# Substitutions in an antibody Fv directed at a proprotein convertase P domain

The target was a proprotein convertase P-domain-containing protein from Actinomycetes, and the sequence used may represent a single domain of it. Its site consisted of β-strands and adjoining loops that carry aromatic, small nonpolar and charged side chains.

Target sequence: PDPDPEPPAGDYVNTDNVNIPDYGGWVASDINVTGRSGNGPAALKVAVDIKHTFRGDLTVVLEAPDGTDFVLKNWSYYDSAANVVETYTVDASRVAANGTWQLWVRDSYPNDTGYIDSFGLTF

Starting Fv: VH: QVQLVQSGAEVKKPGSSVKVSCKASGYILDIDPIHWVRQAPGQGLEWMGWIEMDSGRTQYNEKFKGRVTITADKSTSTAYMELSSLRSEDTAVYYCAREKYGVLYWGQGTTVTVSS VL: DIQMTQSPSSLSASVGDRVTITCKASQNINSFLAWYQQKPGKAPKSLISSASTLQSGVPSRFSGSGSGTDFTLTISSLQPEDFATYFCQQTYTSSTTFGQGTKVEIK

A model of the two together, with the target as the first chain:
């Protein structure tokens, strides 16, 4: 049977593709969160869908509006699987909820490419 | 934003060493290394190396091989750069800078003068 | 080791002029290039990341373009506060390197 379409990934979702170049630098996908008072929850859900030929090359980081970083995935020499399709949980209880959240991705090795397909935040 | 504050100006004799500190106002993750960059009077920027504050891993510019040591004290969020066997051409402003996503955010700089 | 070559090394311009500074990498660095402004006695200040991304608080008269080996910083209408030295930086490798700088002086 065909798989269902992937559901929207949370309260706030960015589905615009962001290319991940083959080697070197950081790229980002942004979500602007509005309409919340105070800080994020202790269990902020971060849904990530990254299409990539070698996911072990990727470092994936969520940056909160105040610049606080949550490392979701570091690179892994032994992880040769494709794609990052995961929901992460981060403790956002000490950072403000409103503002621009960024999913940062870097490919640290050559000869692999991909793109950020989507990411989402569930408060 | 994390702010970087460096130690004060130094005047040194040739052959001696200098150790410059760089204190961050908050915690620095290893994905955000602290760089050291110097600038001689009227000259450009010369990268010296970086440190990952938590792990202590470093990379150095080979030009300074054996003379530069970069260290960190993660309990105080302070990085250090020590340059030994000083020469007059080491007279420069020494900057620390936090790298975030390929962008450097600079401390105020520390003037080191090496005079005979 | 990636060499970054800026041109010109200096230029004279008047308020209102369009100013163009180039930076050439010795090898392909994709778009992993940053631009900095430095005024005398001050630390460098970030202007542009990723070749073309304007940093927060930087006036829209600044723009960056290019990819691969050839990059350009443009100031569309020079202002008095823009007289400074400008540096490019490759952010492609962890052993980062800087261009030698371009000094923009008042004519």
């Amino acid at each position: 049977p065909d798989p269902d379409p992937e559901p929207p990934a949370g309260d706030y979702v960015n589905t615009d593709n962001v290319n991940i170049p083959d080697y070197g630098g950081w790229v980002a996908s942004d979500i602007n969160v509005t309409g919340r008072s105070g800080n994020g929850p202790a269990a902020l859900k971060v849904a990530v869908d990254i299409k990539h030929t070698f996911r072990g090359d990727l470092t994936v980081v969520l940056e909160a509006p105040d610049g606080t970083d949550f490392v979701l995935k570091n690179w892994s020499y032994y992880d040769s699987a494709a794609n990052v399709v995961e929901t992460y949980t981060v403790d956002a209880s000490r950072v403000a909820a409103n503002g621009t959240w960024q999913l940062w991705v870097r490919d640290s090795y050559p000869n692999d490419t991909g793109y950020i397909d989507s990411f989402g935040l569930t408060f | 934003q994390v702010q970087l504050v460096q130690s004060g100006a130094e005047v040194k004799k040739p052959g001696s060493s200098v150790k410059v500190s760089c204190k961050a106002s908050g915690y620095i993750l290893d994905i955000d290394p602290i760089h050291w960059v110097r600038q001689a009077p009227g000259q450009g920027l010369e990268w010296m190396g970086w440190i990952e504050m938590d792990s202590g891993r470093t990379q150095y510019n080979e030009k300074f091989k054996g003379r530069v040591t970069i260290t960190a004290d993660k309990s105080t969020s302070t990085a250090y750069m020590e340059l030994s066997s000083l020469r007059s051409e080491d007279t420069a402003v020494y900057y620390c800078a936090r790298e975030k996503y390929g962008v450097l955010y600079w401390g105020q700089g520390t003037t080191v003068t090496v005079s005979s | 080791d990636i060499q970054m070559t800026q041109s010109p090394s200096s230029l004279s311009a008047s308020v209102g002029d369009r100013v163009t500074i180039t930076c050439k990498a010795s090898q392909n660095i994709n778009s992993f290039l940053a631009w900095y402004q430095q005024k005398p006695g001050k630390a460098p200040k970030s202007l542009i990341s990723s070749a073309s991304t304007l940093q927060s608080g930087v006036p829209s008269r600044f723009s960056g373009s290019g990819s691969g080996t050839d990059f350009t910083l443009t100031i569309s209408s020079l202002q008095p506060e823009d007289f400074a030295t400008y540096f490019c930086q490759q952010t492609y490798t962890s052993s980062t390197t800087f261009g030698q700088g371009t000094k923009v002086e008042i004519k």

All structures were computed, and every statement about binding is a prediction drawn from a modelled interface, with nothing measured. The prefixes H: and L: mark the antibody's heavy and light chains, and unprefixed residues belong to the target. Numbering runs sequentially along each chain rather than following an antibody scheme.

In the starting model, CDR-H1 lay against Val61, Asp69 and Val71. CDR-H3 engaged Trp26, Trp104 and the acidic pair Glu63 and Asp69, while the light chain covered the loop from Pro21 to Gly25. Each trial was made from, and compared with, the best design so far, called the reference.

## Trial 1: H:I31V

H:I31V, in CDR-H1, weakened the modelled interaction. The isoleucine had packed on Val61, Asp69 and Val71, whereas valine, one carbon smaller, met Trp26 in a shifted pose. A new salt bridge from H:Glu52 to Arg106 apparently did not offset the lost packing and the approach of H:Arg57 to that same positive residue.

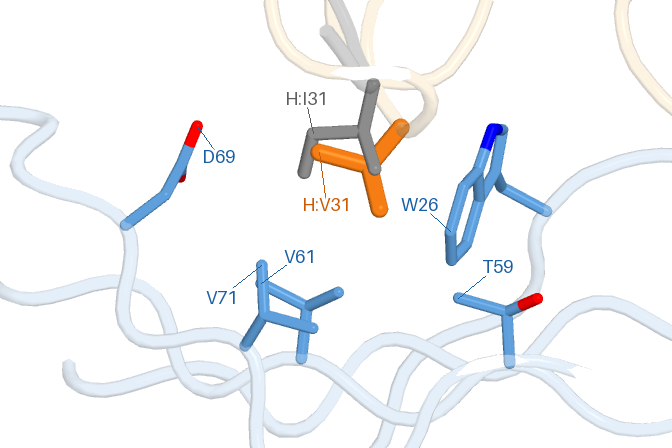
H:I31V near Trp26, Val61, Asp69 and Val71, with the old side chain in gray, the new one in orange and target residues in blue. The close-ups each come from a single predicted structure, whose polar contacts are dashed; the description keeps to bonds found in a majority of the models.

## Trial 2: H:L29M

With H:L29M, also in CDR-H1, the modelled interaction became weaker. Methionine kept the leucine's contact with Asp69 and added Val71, but H:Ile31 lost Val61 and Asp69, and H:Arg57 again neared Arg106. The longer side chain may have gained its contact at its neighbour's expense.

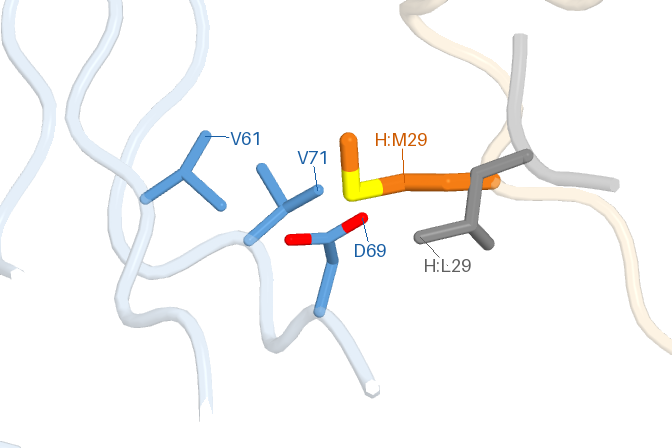
H:L29M with Val61, Asp69 and Val71.

## Trial 3: H:I28L and H:I31V

Combining H:I28L with H:I31V also gave a weaker modelled interaction. Position 28 made no steady target contact with either side chain. H:Val31 again left the patch that isoleucine had covered, this time for Asn74, in keeping with the packing lost in trial 1.

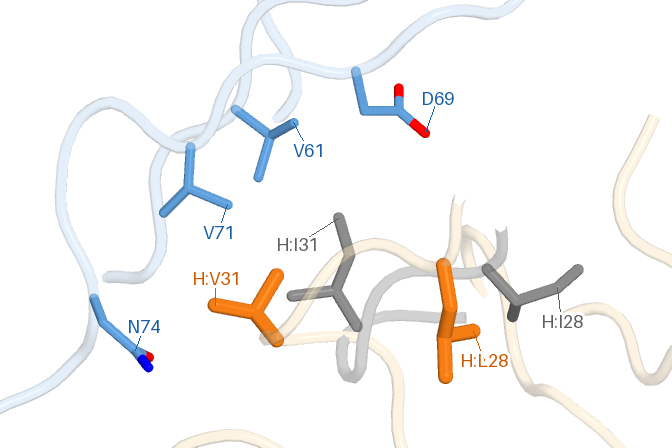
H:I28L and H:I31V with Val61, Asp69, Val71 and Asn74.

## Trial 4: L:F32E

L:F32E, in CDR-L1, made the modelled interaction far weaker. Phenylalanine had rested on Pro21, Gly24 and Gly25, but glutamate packed on Val27, the pose shifted, and H:Ile31 lost Val61 and Asp69. Proline and glycine offer a shallow surface that probably suits a flat ring better than a carboxylate, which is costly to remove from water.

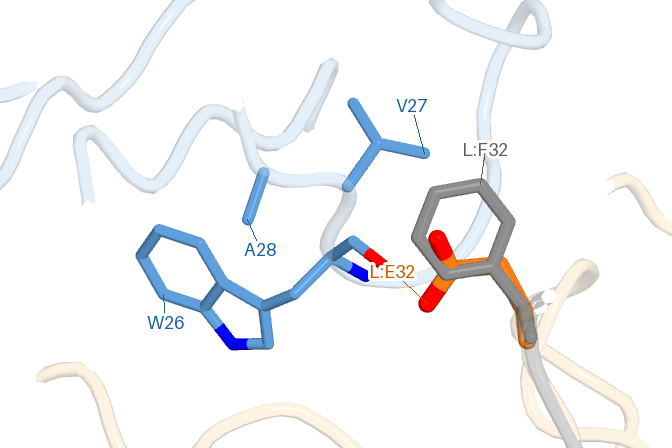
L:F32E with Trp26, Val27 and Ala28, the old binder laid onto the new pose.

## Trial 5: H:D32K and L:T91Q

The modelled interaction weakened sharply with H:D32K and L:T91Q. H:Asp32 in CDR-H1 had sat near the like-charged Asp69, and L:Thr91 in CDR-L3 had only grazed Gly24. Reversing the charge might have been expected to help, but the variant could not be placed reliably on the target, so no contacts explained the loss.

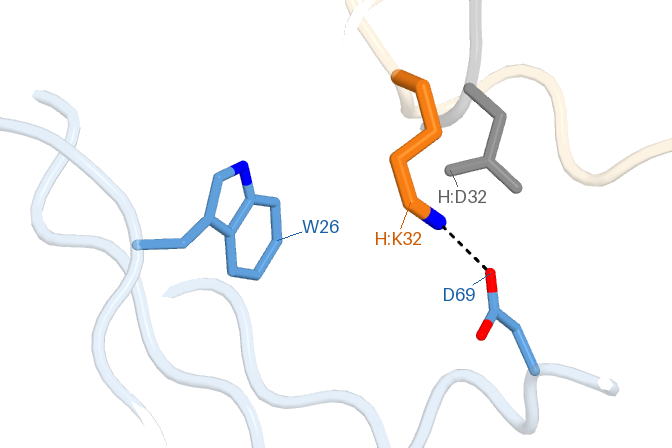
H:D32K with Trp26 and Asp69.

## Trial 6: H:L29G and H:Y101D

H:L29G together with H:Y101D left the modelled interaction much weaker, again without a dependable pose. H:Leu29 had packed on Asp69, while H:Tyr101 in CDR-H3 had packed on Trp26, Glu63 and Trp104 and hydrogen-bonded to Asp69. Glycine removed one side chain, and aspartate replaced a ring with a negative charge where two acids awaited it. Either could have been responsible.

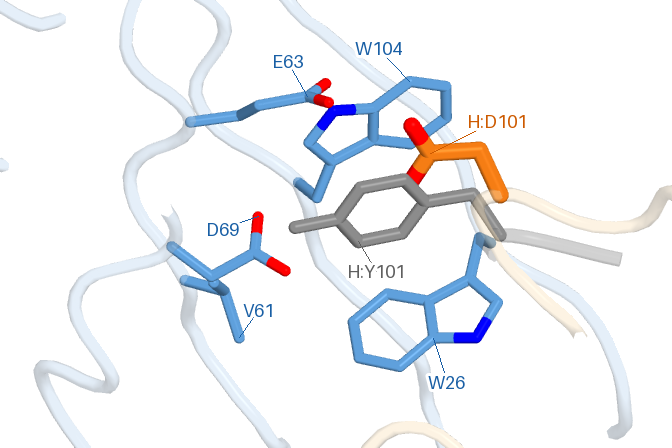
H:Y101D with Trp26, Val61, Glu63, Asp69 and Trp104, the variant laid onto the earlier design's pose.

## Trial 7: H:P33Q and H:Y101F

H:P33Q and H:Y101F strengthened the modelled interaction, and this variant became the reference. Phenylalanine gave up the tyrosine's hydrogen bond but kept its packing and extended it to Val61 and Asp69, suggesting that the ring mattered more than the hydroxyl. In CDR-H1, H:Gln33 brushed Arg106, where proline had made no steady contact.

Elsewhere, H:Ile31 exchanged Asp69 for Thr59 and Asn74, H:Glu52 hydrogen-bonded to Trp75, and H:Asp32 no longer lay close to Asp69. The gain could not be assigned to either substitution alone.

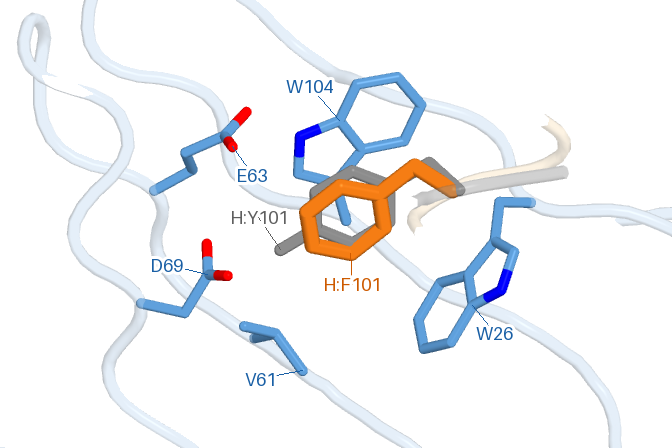
H:Y101F with Trp26, Val61, Glu63, Asp69 and Trp104.

## Trial 8: H:F101H and L:S94L

A weaker modelled interaction followed H:F101H and L:S94L. Histidine hydrogen-bonded to Asp69 but lost the packing on Glu63, and H:Lys100 lost its salt bridge to Asp69. In CDR-L3, leucine added Gly24, Gly25 and Arg106 to the serine's contact with Tyr23, while L:Phe32 lost Pro21. The smaller, more polar ring may have suited its pocket less well, or the leucine may have crowded the loop.

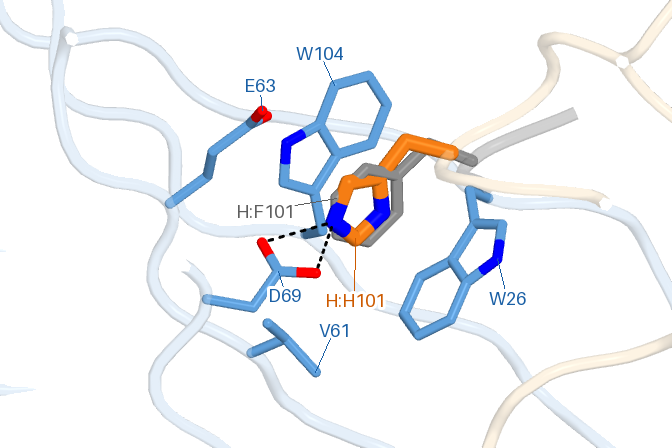
H:F101H with Trp26, Val61, Glu63, Asp69 and Trp104.

## Trial 9: H:L29Y and H:R57D

H:L29Y with H:R57D reduced the strength of the modelled interaction. Tyrosine gained a hydrogen bond to Asp69 but lost the leucine's packing on Val71. In CDR-H2, arginine had lain against Trp75 and Tyr109 and hydrogen-bonded to the Ser108 backbone, whereas the short aspartate made no steady contact. Both changes sacrificed packing, a plausible reason for the decline.

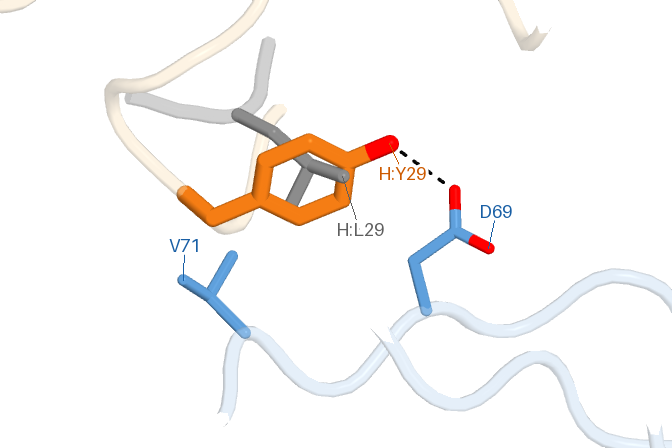
H:L29Y with Asp69 and Val71.

## Trial 10: H:I31V and H:K100H

The modelled interaction grew stronger with H:I31V and H:K100H, and both were carried into the reference. Valine retained the isoleucine's packing on Trp26, Thr59 and Val71, lost Asn74, and hydrogen-bonded to Arg106 through its backbone. In CDR-H3, histidine replaced the lysine's salt bridges to Glu63 and Asp69, and its hydrogen bond to the Gly67 backbone, with a hydrogen bond to Asp69.

Unlike in trials 1 and 3, valine preserved most of the existing packing, so its effect probably depended on its surroundings. Histidine may also have been cheaper to bury than lysine, but the two contributions were not separated.

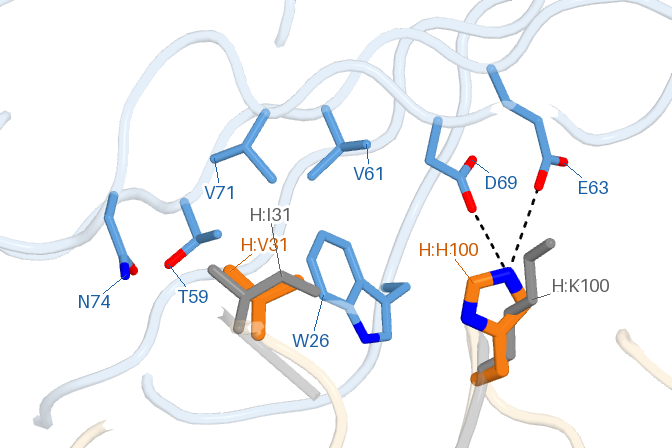
H:I31V and H:K100H with Trp26, Thr59, Val61, Glu63, Asp69, Val71 and Asn74.

## Trial 11: H:R57F and H:E99V

H:R57F and H:E99V greatly weakened the modelled interaction. Phenylalanine stayed on Trp75 but lost Tyr109 and the hydrogen bond to Ser108. In CDR-H3, valine made no steady contact where glutamate had formed a salt bridge with Arg106, and L:Phe32 also slipped off Pro21 and Gly25. Nonpolar side chains seemed poor replacements for these polar links.

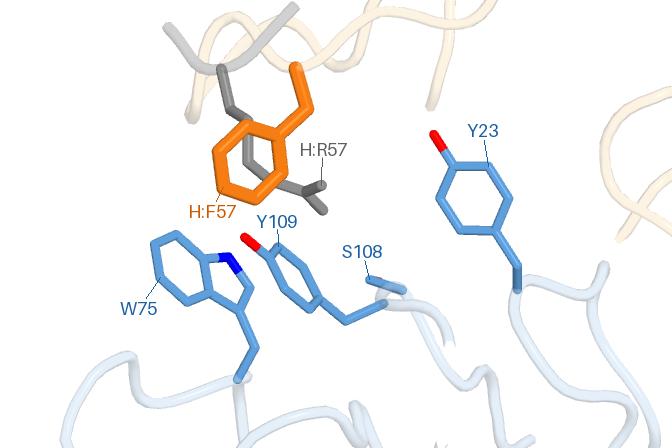
H:R57F with Tyr23, Trp75, Ser108 and Tyr109.

## Trial 12: H:G102N

H:G102N, in CDR-H3, produced a stronger modelled interaction and became the reference. Glycine had made only glancing contact with Trp26. Asparagine packed on Gly25 and Trp26 and hydrogen-bonded to the Trp26 backbone. Its short amide probably filled unused space while satisfying an exposed main-chain group.

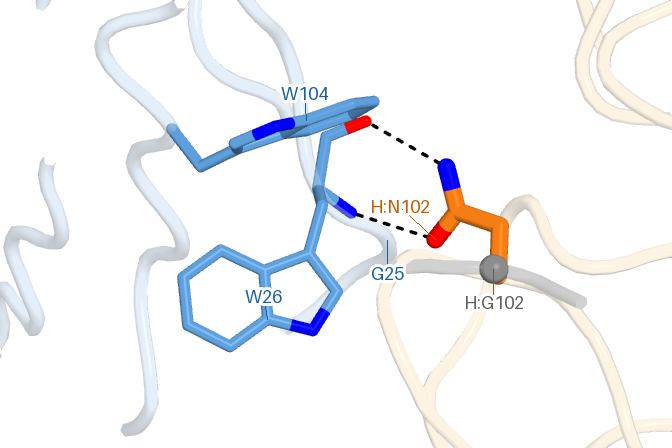
H:G102N with Gly25, Trp26 and Trp104.

## Trial 13: H:E52Q

H:E52Q, in CDR-H2, left the modelled interaction essentially unchanged, and the reference was kept. Glutamate had hydrogen-bonded to Trp75 and formed a salt bridge with Arg106, while glutamine only skimmed Asn74 and Trp75. A new hydrogen bond from H:Asp54 to Asn74 may have compensated, and H:Glu99 was still available to pair with Arg106.

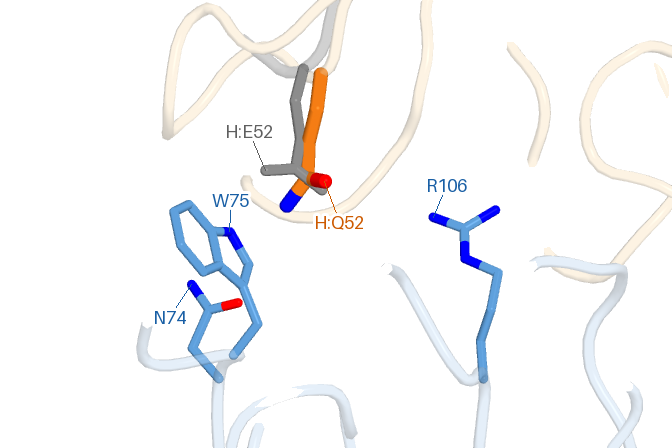
H:E52Q with Asn74, Trp75 and Arg106.

## Trial 14: H:W50D and H:E52K

Under H:W50D and H:E52K, both in CDR-H2, the modelled interaction became far weaker. Tryptophan had grazed Tyr23 and glutamate had engaged Trp75 and Arg106, but neither replacement made steady contact. Arg106 also lost its bonds to H:Glu99 and H:Val31. Since a neutral residue was tolerated at position 52, the likely causes were repulsion between lysine and Arg106, loss of structural support from the tryptophan, or both.

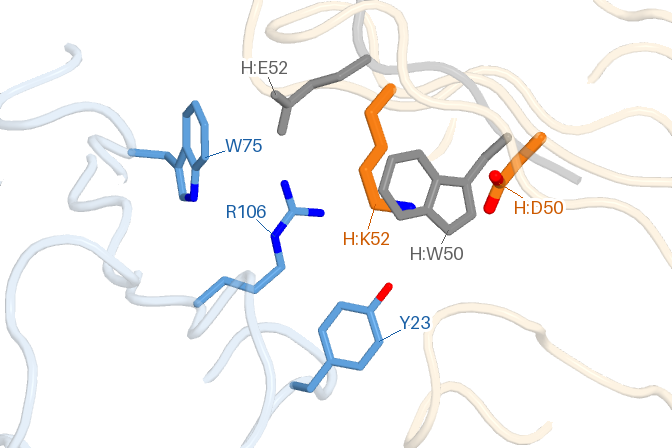
H:W50D and H:E52K with Tyr23, Trp75 and Arg106.

## Trial 15: H:E99L and L:T93L

H:E99L and L:T93L caused a large drop in the strength of the modelled interaction. Position 93 in CDR-L3 touched Tyr23 and Gly24 only lightly with either residue. H:Leu99, however, lost the salt bridge to Arg106, and H:Asn102 lost Gly25. Together with trial 11, this pointed to the importance of H:Glu99, although it was never replaced alone.

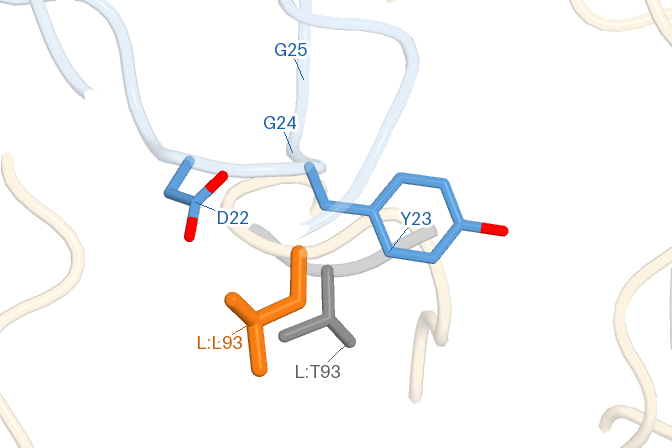
L:T93L with Asp22, Tyr23, Gly24 and Gly25.

## The resulting design

The best design was that of trial 12, carrying H:I31V, H:P33Q, H:K100H, H:Y101F and H:G102N. Its modelled interaction was far stronger than that of the starting Fv, and its interface was predicted with confidence.

Final Fv: VH: QVQLVQSGAEVKKPGSSVKVSCKASGYILDVDQIHWVRQAPGQGLEWMGWIEMDSGRTQYNEKFKGRVTITADKSTSTAYMELSSLRSEDTAVYYCAREHFNVLYWGQGTTVTVSS VL: DIQMTQSPSSLSASVGDRVTITCKASQNINSFLAWYQQKPGKAPKSLISSASTLQSGVPSRFSGSGSGTDFTLTISSLQPEDFATYFCQQTYTSSTTFGQGTKVEIK

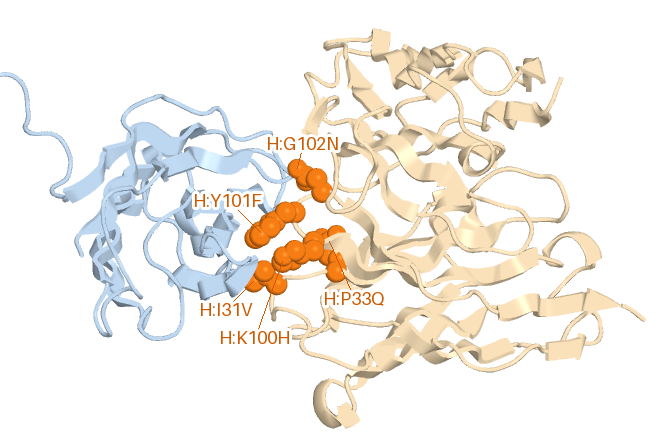
The final complex, with the target in pale blue, the binder in pale orange and the side chains that differ from the start as orange spheres.

## What the target wants from a binder

The predictions favoured a nonpolar aromatic ring at H:101, against Trp26, Val61 and Trp104, and another at L:32, over Pro21 and Gly25. Aliphatic side chains at H:29 and H:31 covered the patch around Val71, with leucine preferred at the former and valine succeeding at the latter only alongside other substitutions.

Around this core, the favoured polar residues were glutamate at H:99 for Arg106, arginine at H:57 for Trp75, Ser108 and Tyr109, and asparagine at H:102 for the Trp26 backbone. Histidine at H:100 sufficed for Asp69, and H:52 accepted glutamate or glutamine. CDR-L3 held Tyr23 and Gly25 largely through backbone hydrogen bonds.

The predictions argued against acids in place of the two rings, lysine facing Arg106, nonpolar residues at H:99, and new contacts gained at the cost of existing packing. Much of this evidence came from paired substitutions, so it was firmest for L:32, H:102 and the tolerance of glutamine at H:52, each of which was tested alone.